The target is an anti-sigma factor antagonist from Phycisphaerae: MNDRTPLKVTTSDHDGARVLHPQGEIGYQEAPEFRTFVRAAFDAKPRAVVVDLGGVAYMGTPGVATLVEGLQISKRVGIPLVVAAMNDRVRAIFEIARLHTVFKIAASVDEAVKP

We start from this antibody Fv, numbered sequentially along each chain: VH: QVQLVESGGGLVKPGGSLRLSCAASGFILGDNLTSWVRQAPGKGLEWVGRIWSKRLGSTTDYAAPVKGRFTFSRDDSKNTLYLQMSSLKTEDTALYYCTTVFDGKGQPGNAKEYWGQGTLVTVSS VL: DIQMTQSPSSLSASVGDRVTITCRASQSIDIFLNWYQQKPGKAPKFLIYAASILAGGVPSRFRGSGSGTDFTLTISSLQPEDFATYYCQQVNDNSSTFGQGTKVEIK

Co-folded model of the target and the binder:
């Protein structure tokens, strides 16, 4: 039995934007599965990909690295990536790495899905 | 316009103390993470430490060479960050920069990195 | 603190040369390494995020690579405006240490 909260990812669509809703923790063990969902979201060729971090209590550096891969895909295929609703703990990891200068970050999913 | 201005540098003897200031305009300093970086004349960059935003508790991180000797604080009413230095050593001689990332347009992905001009601290007998 | 060992300390190259600068971390930092460029008398300029992502406005001749402990910055065809000192910085933990720098001089 795993002592960590299992990662669950659901998706939704909002006016052509594809929204990923990971729930739980995204560390070393969870990152490979999360990467698959991120890649699949871009493969659907939506207007934008939004990652809703509101259900993510903890995201370690392997999880953040998965979002960096998503940003590389976003630039290659021309589909915007927006990261939304991150808590202070996750935000701090972005700020140390200065990744908040390259990611579009929104306070909420509602803000993130606006065209 | 966003601006950071360092001040308070000067000549001080080993073992002495000095307080540097980083005054911010065009944004609220306490809403952002701010870092100190130093550069000895003709040498490389060295991270000194940071102070987190009020939202993250204004906690501080220090580089090992300065831990226990340097203390950061922020006066929100003056929008100014302070670096209190004590037990200064000759190896603390450097140009001291404060730096922050701030989104002046309030839009995702538009944050820019801002640096002050630096203030020189010379620690010499 | 995580130590960053950067090499070489300096190099000279001609316009058009391929230049490679390396950075090694004392422990794994995954992809959490940034690169800065600094010209004389100027504040540092952010060049590369997360080992490999170019900052806005950075020419495509710059390329970052690596993960774990070993990282490289490559300039595929050196230009006159590329003479500068280059720094890596680990951003994997709270200590954010810089490498010692590599000065690139144009012949």
């Amino acid at each position: 039995m795993n002592d960590r909260t299992p990662l669950k990812v659901t998706t939704s669509d909002h006016d052509g934007a594809r929204v990923l809703h990971p729930q739980g923790e995204i560390g070393y063990q969870e990152a490979p599965e999360f990467r698959t969902f991120v890649r699949a979201a871009f493969d659907a060729k939506p207007r934008a990909v939004v990652v809703d971090l509101g259900g993510v209590a903890y995201m370690g550096t392997p999880g953040v690295a998965t979002l960096v891969e998503g940003l590389q895909i976003s630039k290659r295929v021309g589909i915007p990536l927006v990261v939304a609703a991150m808590n202070d703990r996750v935000r701090a990891i972005f700020e140390i790495a200065r990744l908040h200068t390259v990611f579009k970050i929104a306070a909420s999913v509602d803000e993130a899905v606006k065209p | 316009q966003v601006q950071l201005v360092e001040s308070g540098g000067g000549l001080v003897k080993p073992g002495g103390s000095l307080r540097l200031s980083c005054a911010a305009s065009g944004f609220i300093l306490g809403d952002n993470l701010t870092s100190w970086v130093r550069q000895a004349p003709g040498k490389g960059l060295e991270w000194v430490g940071r102070i987190w935003s009020k939202r993250l508790g204004s906690t501080t991180d220090y580089a090992a060479p300065v831990k226990g000797r340097f203390t950061f604080s922020r006066d929100d009413s003056k929008n100014t960050l302070y670096l209190q230095m004590s037990s200064l050593k000759t190896e603390d001689t450097a140009l001291y920069y404060c730096t922050t990332v701030f989104d002046g347009k309030g839009q995702p992905g538009n944050a820019k990195e801002y640096w002050g001009q630096g203030t020189l601290v010379t620690v010499s007998s | 603190d995580i130590q960053m060992t950067q090499s070489p300390s300096s190099l000279s190259a001609s316009v058009g040369d391929r230049v490679t600068i390396t950075c090694r971390a004392s422990q794994s930092i995954d992809i959490f390494l940034n690169w800065y460029q600094q010209k004389p008398g100027k504040a540092p300029k952010f060049l590369i995020y997360a080992a490999s992502i170019l900052a806005g406005g950075v020419p495509s001749r710059f390329r970052g690579s690596g993960s774990g402990t070993d990282f490289t910055l490559t300039i595929s065809s050196l230009q006159p405006e590329d003479f500068a000192t280059y720094y890596c910085q680990q951003v994997n933990d709270n200590s954010s240490t810089f490498g010692q720098g590599t000065k690139v001089e144009i012949k």

Every structure and binding outcome here is a prediction, with no affinity measurement behind it.

## Variant 1: light 93

We begin with D to P at light position 93, where the aspartate only grazes target I96. Predicted affinity is essentially unchanged. Proline settles against I96, but light Y49 loses a hydrogen bond to target T101, perhaps an even trade. The starting design remains the current lead.

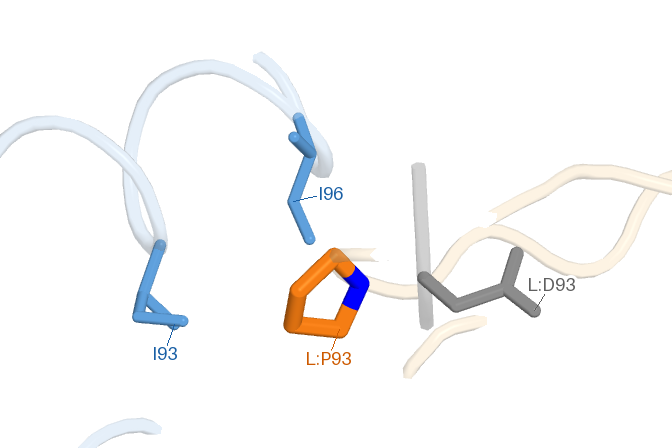
D to P at light 93 near target I93 and I96, with the old side chain gray, the new one orange and target residues blue. Only one of the repeated predictions is pictured each time, with dashes for its possible hydrogen bonds; the text goes by what most predictions agree on, which may be fewer bonds.

## Variant 2: heavy 102

Next comes F to D at heavy position 102, a CDR-H3 residue with no lasting target contact. This variant is predicted to bind more tightly and becomes the current lead. The aspartate makes no lasting contact either, but look at its neighbors: heavy D103 gains a salt bridge to target R91, and heavy G106 a backbone-to-backbone hydrogen bond with target I105. The replacement probably works by repositioning the loop.

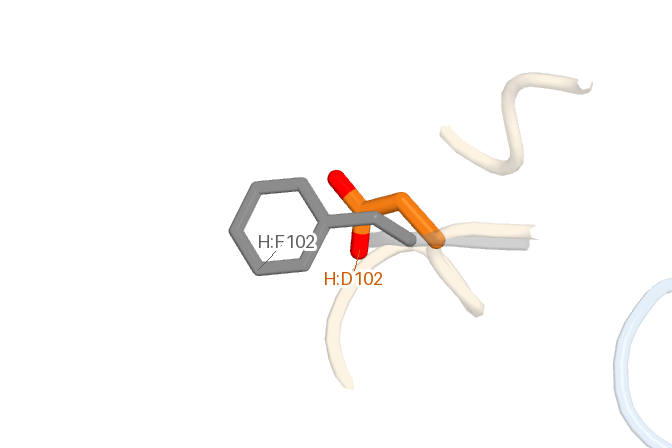
F to D at heavy 102, with no target residue close enough to draw.

## Variant 3: light 34 and 91

Now take N to E at light position 34 with V to L at light 91. The asparagine hydrogen-bonds to the backbone of target A97, and the valine rests on target I96 and A97. Predicted affinity decreases, so we keep neither. Glutamate forms a salt bridge with target R98, but leucine only skims the valine's partners, and the bond to target I105 disappears. Either replacement could be responsible.

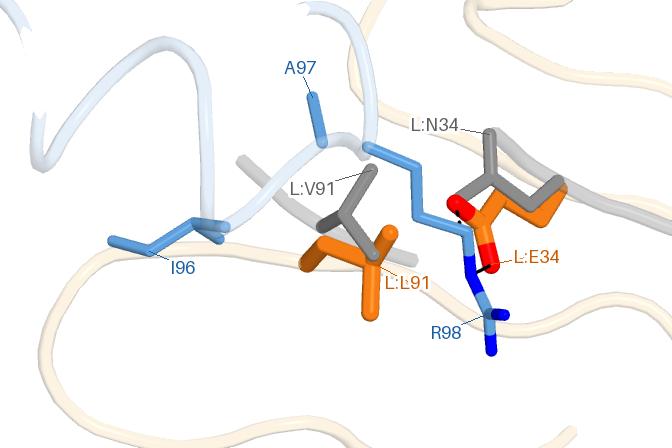
N to E at light 34 and V to L at light 91, beside target I96, A97 and R98.

## Variant 4: heavy 106

What about G to L at heavy position 106, whose backbone pairs with target I105? The result is a poorer predicted binder. That hydrogen bond is gone, and heavy P108 lifts off target V102 and F103. Glycine may allow a loop shape that leucine cannot easily adopt.

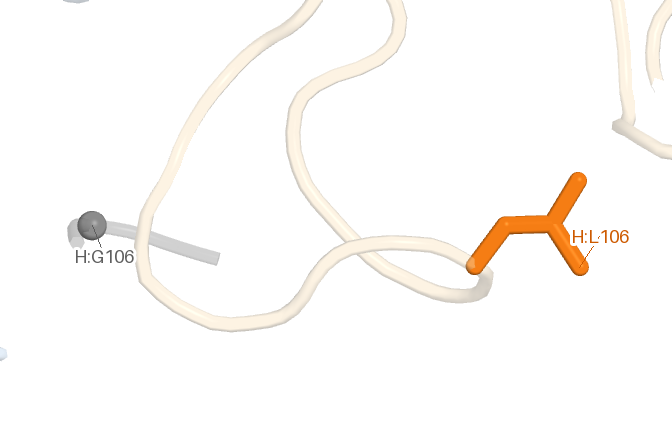
G to L at heavy 106, with the old binder overlaid on the new pose and no target residue near enough to show.

## Variant 5: heavy 52 and light 32

Here we have W to L at heavy position 52 and F to M at light 32. The tryptophan covers target A92, E95 and I96; the phenylalanine covers target T61, V64, A65 and A97. Together, the replacements are predicted to stabilize the complex, and both enter the current lead.

Each new side chain touches less: leucine brushes A92 and I96, and methionine sits on T61. However, heavy L33 now reaches target E95 and I96, and heavy R50 also reaches I96. Removing bulk may let these neighbors close in, though we cannot divide the credit.

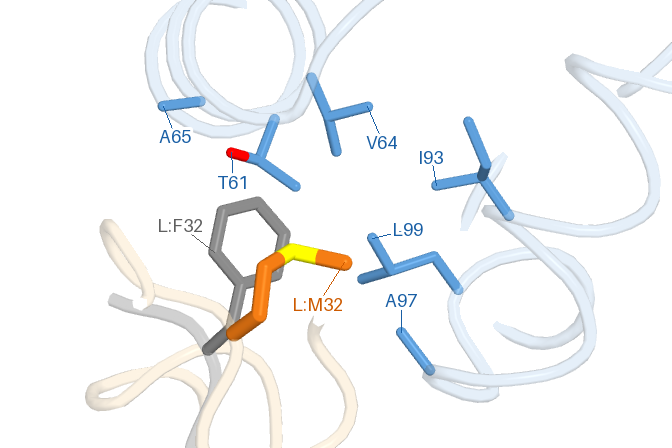
F to M at light 32, among target residues including T61, V64, A65 and A97.

## Variant 6: light 91

V to L at light position 91 returns, this time alone, with the valine still against target I96 and A97. The variant is predicted to bind more weakly. Leucine holds only A97, which suggests that the shorter, beta-branched valine fits this spot better.

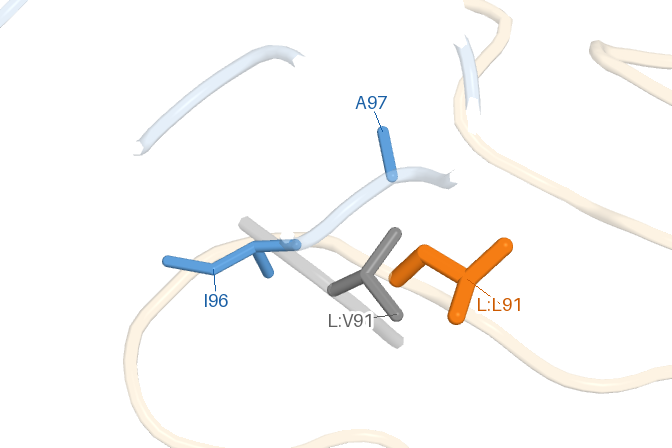
V to L at light 91, next to target I96 and A97.

## Variant 7: heavy 107

Q to G at heavy position 107 removes a side chain with no persistent target contact. Predicted binding holds level, and the current lead stands. Glycine makes no persistent contact either, so this side chain seems dispensable.

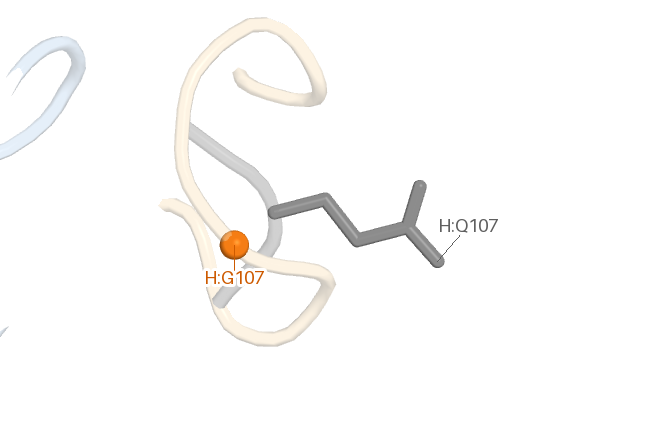
Q to G at heavy 107, with no target residue in drawing range.

## Variant 8: light 31

Consider I to Y at light position 31, which lies against target A65 and V68. It is expected neither to help nor to hurt, so isoleucine stays. Tyrosine keeps both contacts and adds a hydrogen bond to target E69. That bond may merely repay the cost of taking polar groups out of water.

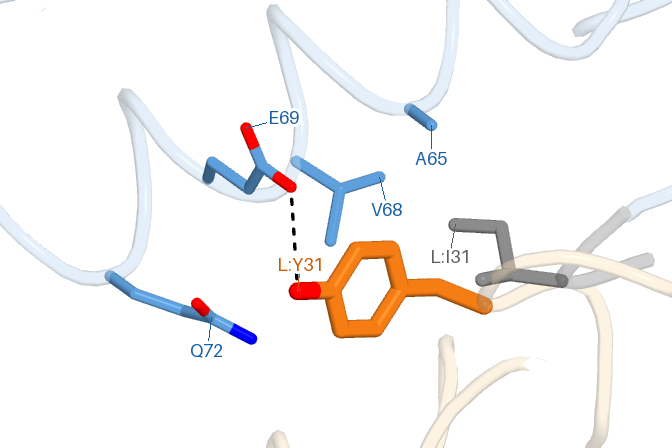
I to Y at light 31, with target A65, V68, E69 and Q72.

## Variant 9: heavy 55 and light 96

This variant combines R to G at heavy position 55 with S to A at light 96. The arginine sits near another positive charge, target R91, while the serine brushes target I96. The pair is predicted to destabilize the complex. Glycine only grazes target D88, and alanine has no stable contact. Added loop flexibility might outweigh any relief from repulsion, but the two effects aren't separated.

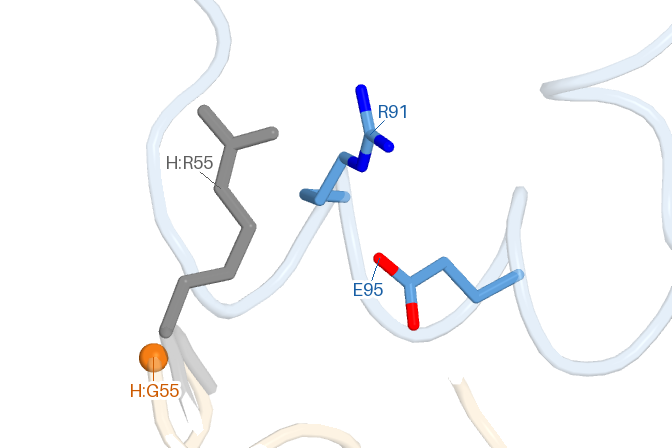
R to G at heavy 55, near target R91 and E95.

## Variant 10: heavy 52 and 102

Two starting residues come back: L to W at heavy position 52 and D to F at heavy 102. The leucine lightly touches target A92 and I96; the aspartate has no regular target partner. Predicted affinity decreases, so the current lead stays. Tryptophan presses on A92 and I96 again, while heavy L33 and R50 lose their hold on that helix. This fits the crowding idea, although position 102 may also contribute.

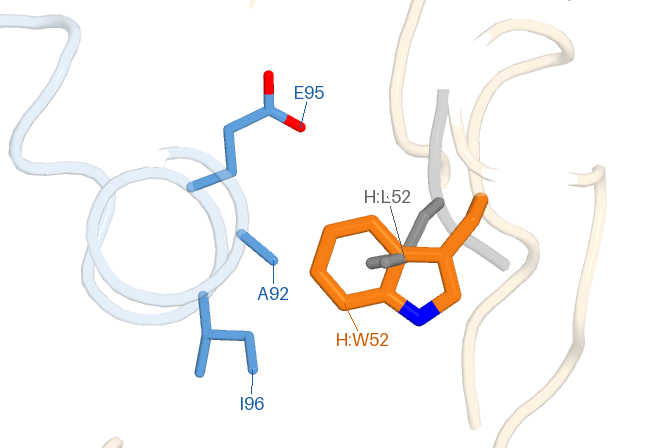
L to W at heavy 52, beside target A92, E95 and I96.

## Variant 11: light 53

I to V at light position 53 trims a side chain resting on target V68. We see no clear shift in predicted affinity, and isoleucine is retained. Valine skims target V68, Q72, K75 and V102, so the site apparently tolerates a looser fit.

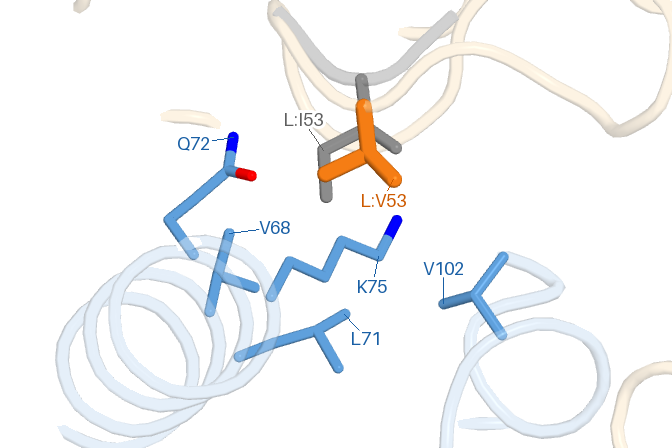
I to V at light 53, among target V68, L71, Q72, K75 and V102.

## Variant 12: heavy 109 and light 32

Now we pair G to L at heavy position 109 with M to Y at light 32. The glycine just reaches target T101, and the methionine lies on target T61. This combination is expected to hurt. Leucine finds no lasting partner, while tyrosine keeps T61 and adds target A97. New hydrogen bonds even appear elsewhere, so the contacts don't explain the result.

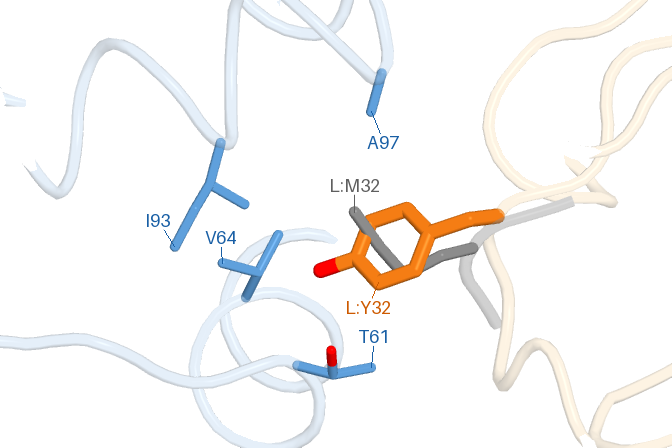
M to Y at light 32, with target T61, V64, I93 and A97.

## Variant 13: light 91

V to D at light position 91 puts a charge where valine meets target I96 and A97. We get a poorer predicted binder. Aspartate keeps I96 and forms a salt bridge with target R98, but gives up A97. The bridge probably cannot repay the cost of placing a carboxylate against a nonpolar patch.

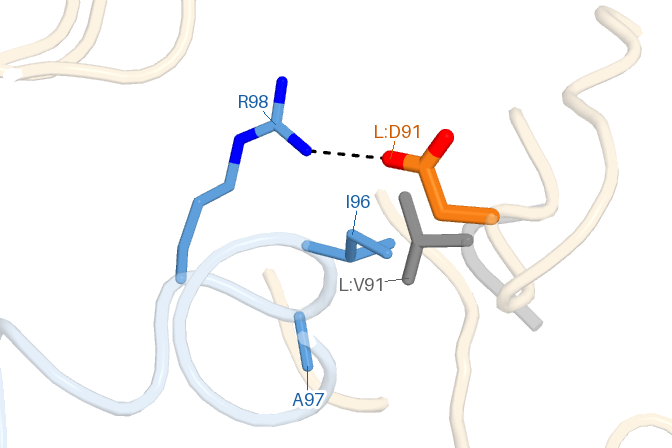
V to D at light 91, near target I96, A97 and R98.

## Variant 14: heavy 56 and light 93

Take L to W at heavy position 56 together with D to S at light 93. The leucine lies along target D88, R91, A92 and E95; the aspartate grazes target I96. Predicted affinity decreases sharply. Tryptophan trades E95 for target R89, and serine makes no regular contact. Since light 93 tolerates proline, I suspect the bulky tryptophan fits the helix poorly, but this pair cannot prove it.

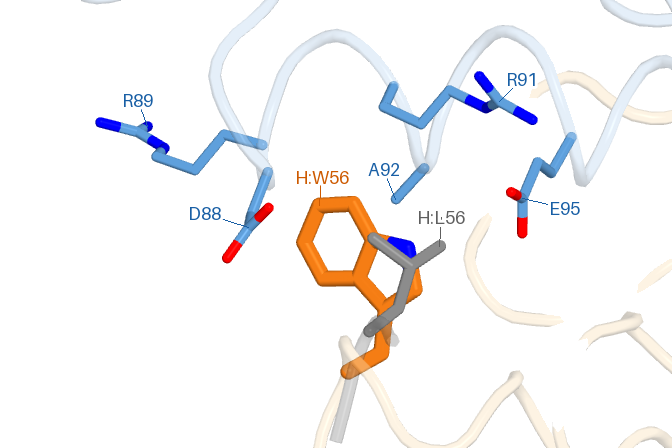
L to W at heavy 56, alongside target D88, R89, R91, A92 and E95.

## Variant 15: light 31 and 49

Next are I to M at light position 31, which contacts target A65 and V68, and Y to F at light 49, which contacts target V102. The variant is predicted to bind about as well as the current lead, and neither replacement is kept. Methionine meets target V64 and A65, and phenylalanine adds target R98 and L99. Losses elsewhere, including light V91 against target A97, may cancel the gains.

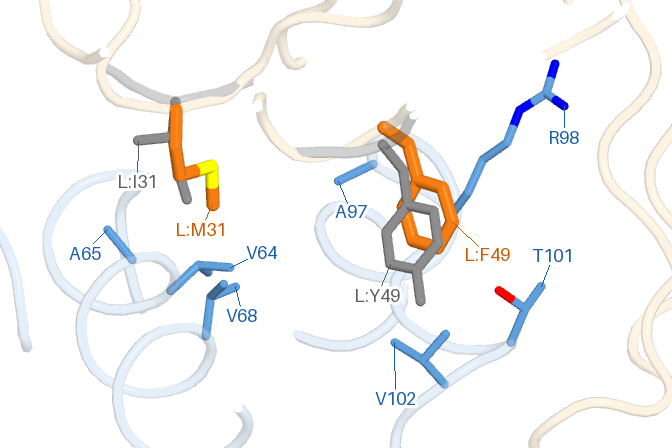
I to M at light 31 and Y to F at light 49, with target residues including V64, A65, V68, R98 and V102.

## Variant 16: heavy 55

R to Q at heavy position 55 replaces the positive side chain near target R91. Predicted binding barely moves, so arginine remains. Glutamine only brushes target D88, suggesting that charge here has little net effect.

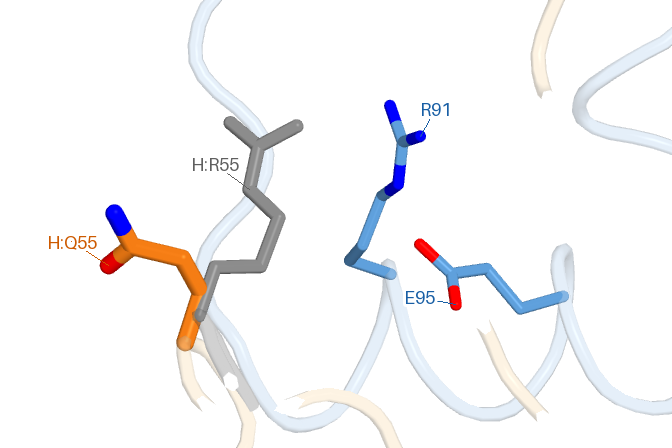
R to Q at heavy 55, near target R91 and E95.

## Variant 17: light 49

Y to V at light position 49 changes a framework residue that leans on target V102. Predicted affinity increases, making this the current lead. Valine contacts target L99 as well as V102. Light I53 also gains target L71 and V102, and heavy V101 gains target H100. Dropping the ring, which phenylalanine retains, plausibly lets the surfaces nest more closely.

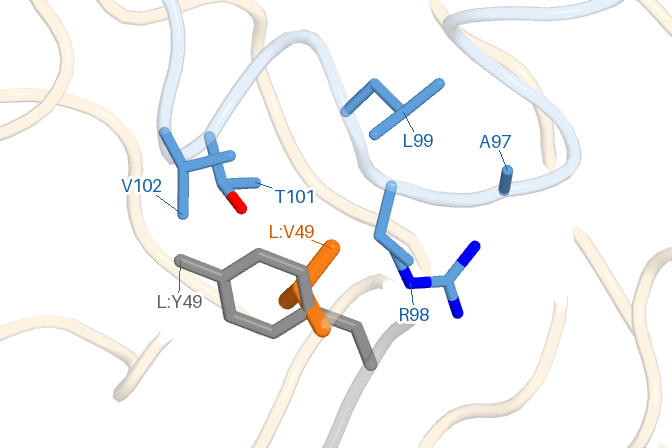
Y to V at light 49, with target A97, R98, L99, T101 and V102.

## What the predictions favor

The best design overall is variant 17: VH: QVQLVESGGGLVKPGGSLRLSCAASGFILGDNLTSWVRQAPGKGLEWVGRILSKRLGSTTDYAAPVKGRFTFSRDDSKNTLYLQMSSLKTEDTALYYCTTVDDGKGQPGNAKEYWGQGTLVTVSS VL: DIQMTQSPSSLSASVGDRVTITCRASQSIDIMLNWYQQKPGKAPKFLIVAASILAGGVPSRFRGSGSGTDFTLTISSLQPEDFATYYCQQVNDNSSTFGQGTKVEIK

It carries W to L at heavy 52, F to D at heavy 102, F to M at light 32 and Y to V at light 49. It is predicted to bind far more tightly than the start, with a confidently modelled interface.

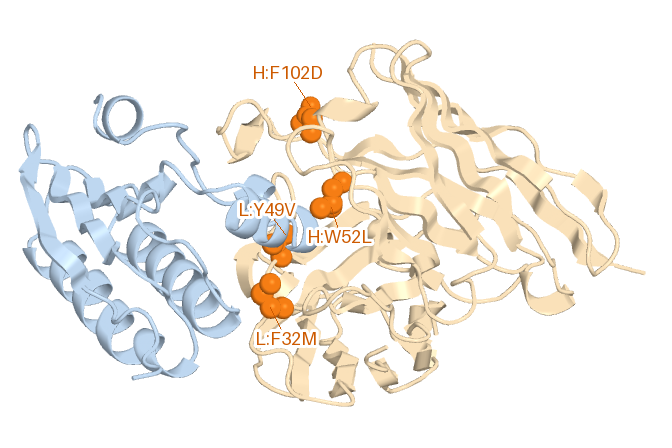
The final complex, with the target pale blue, the binder pale orange and side chains that differ from the start as orange spheres.

So what does this target want? The predictions favor compact nonpolar side chains on its helices: valine at light 91 against target I96 and A97, valine at light 49 against target L99 and V102, and probably leucine at heavy 56 along target D88, R91 and A92. They favor heavy L52 and light M32 as a pair, with heavy L33 and R50 closing onto target I96. In CDR-H3, they prefer aspartate at heavy 102 and glycine at heavy 106, apparently supporting the bonds to target R91 and I105.

Light 31, light 53 and heavy 107 look more forgiving. The predictions argue against extra length or negative charge at light 91, against leucine at heavy 106 and, less certainly, against tryptophan at heavy 52 or 56. Be wary of buying a salt bridge to target R98 at the expense of close packing: both variants that do so are predicted to bind more weakly.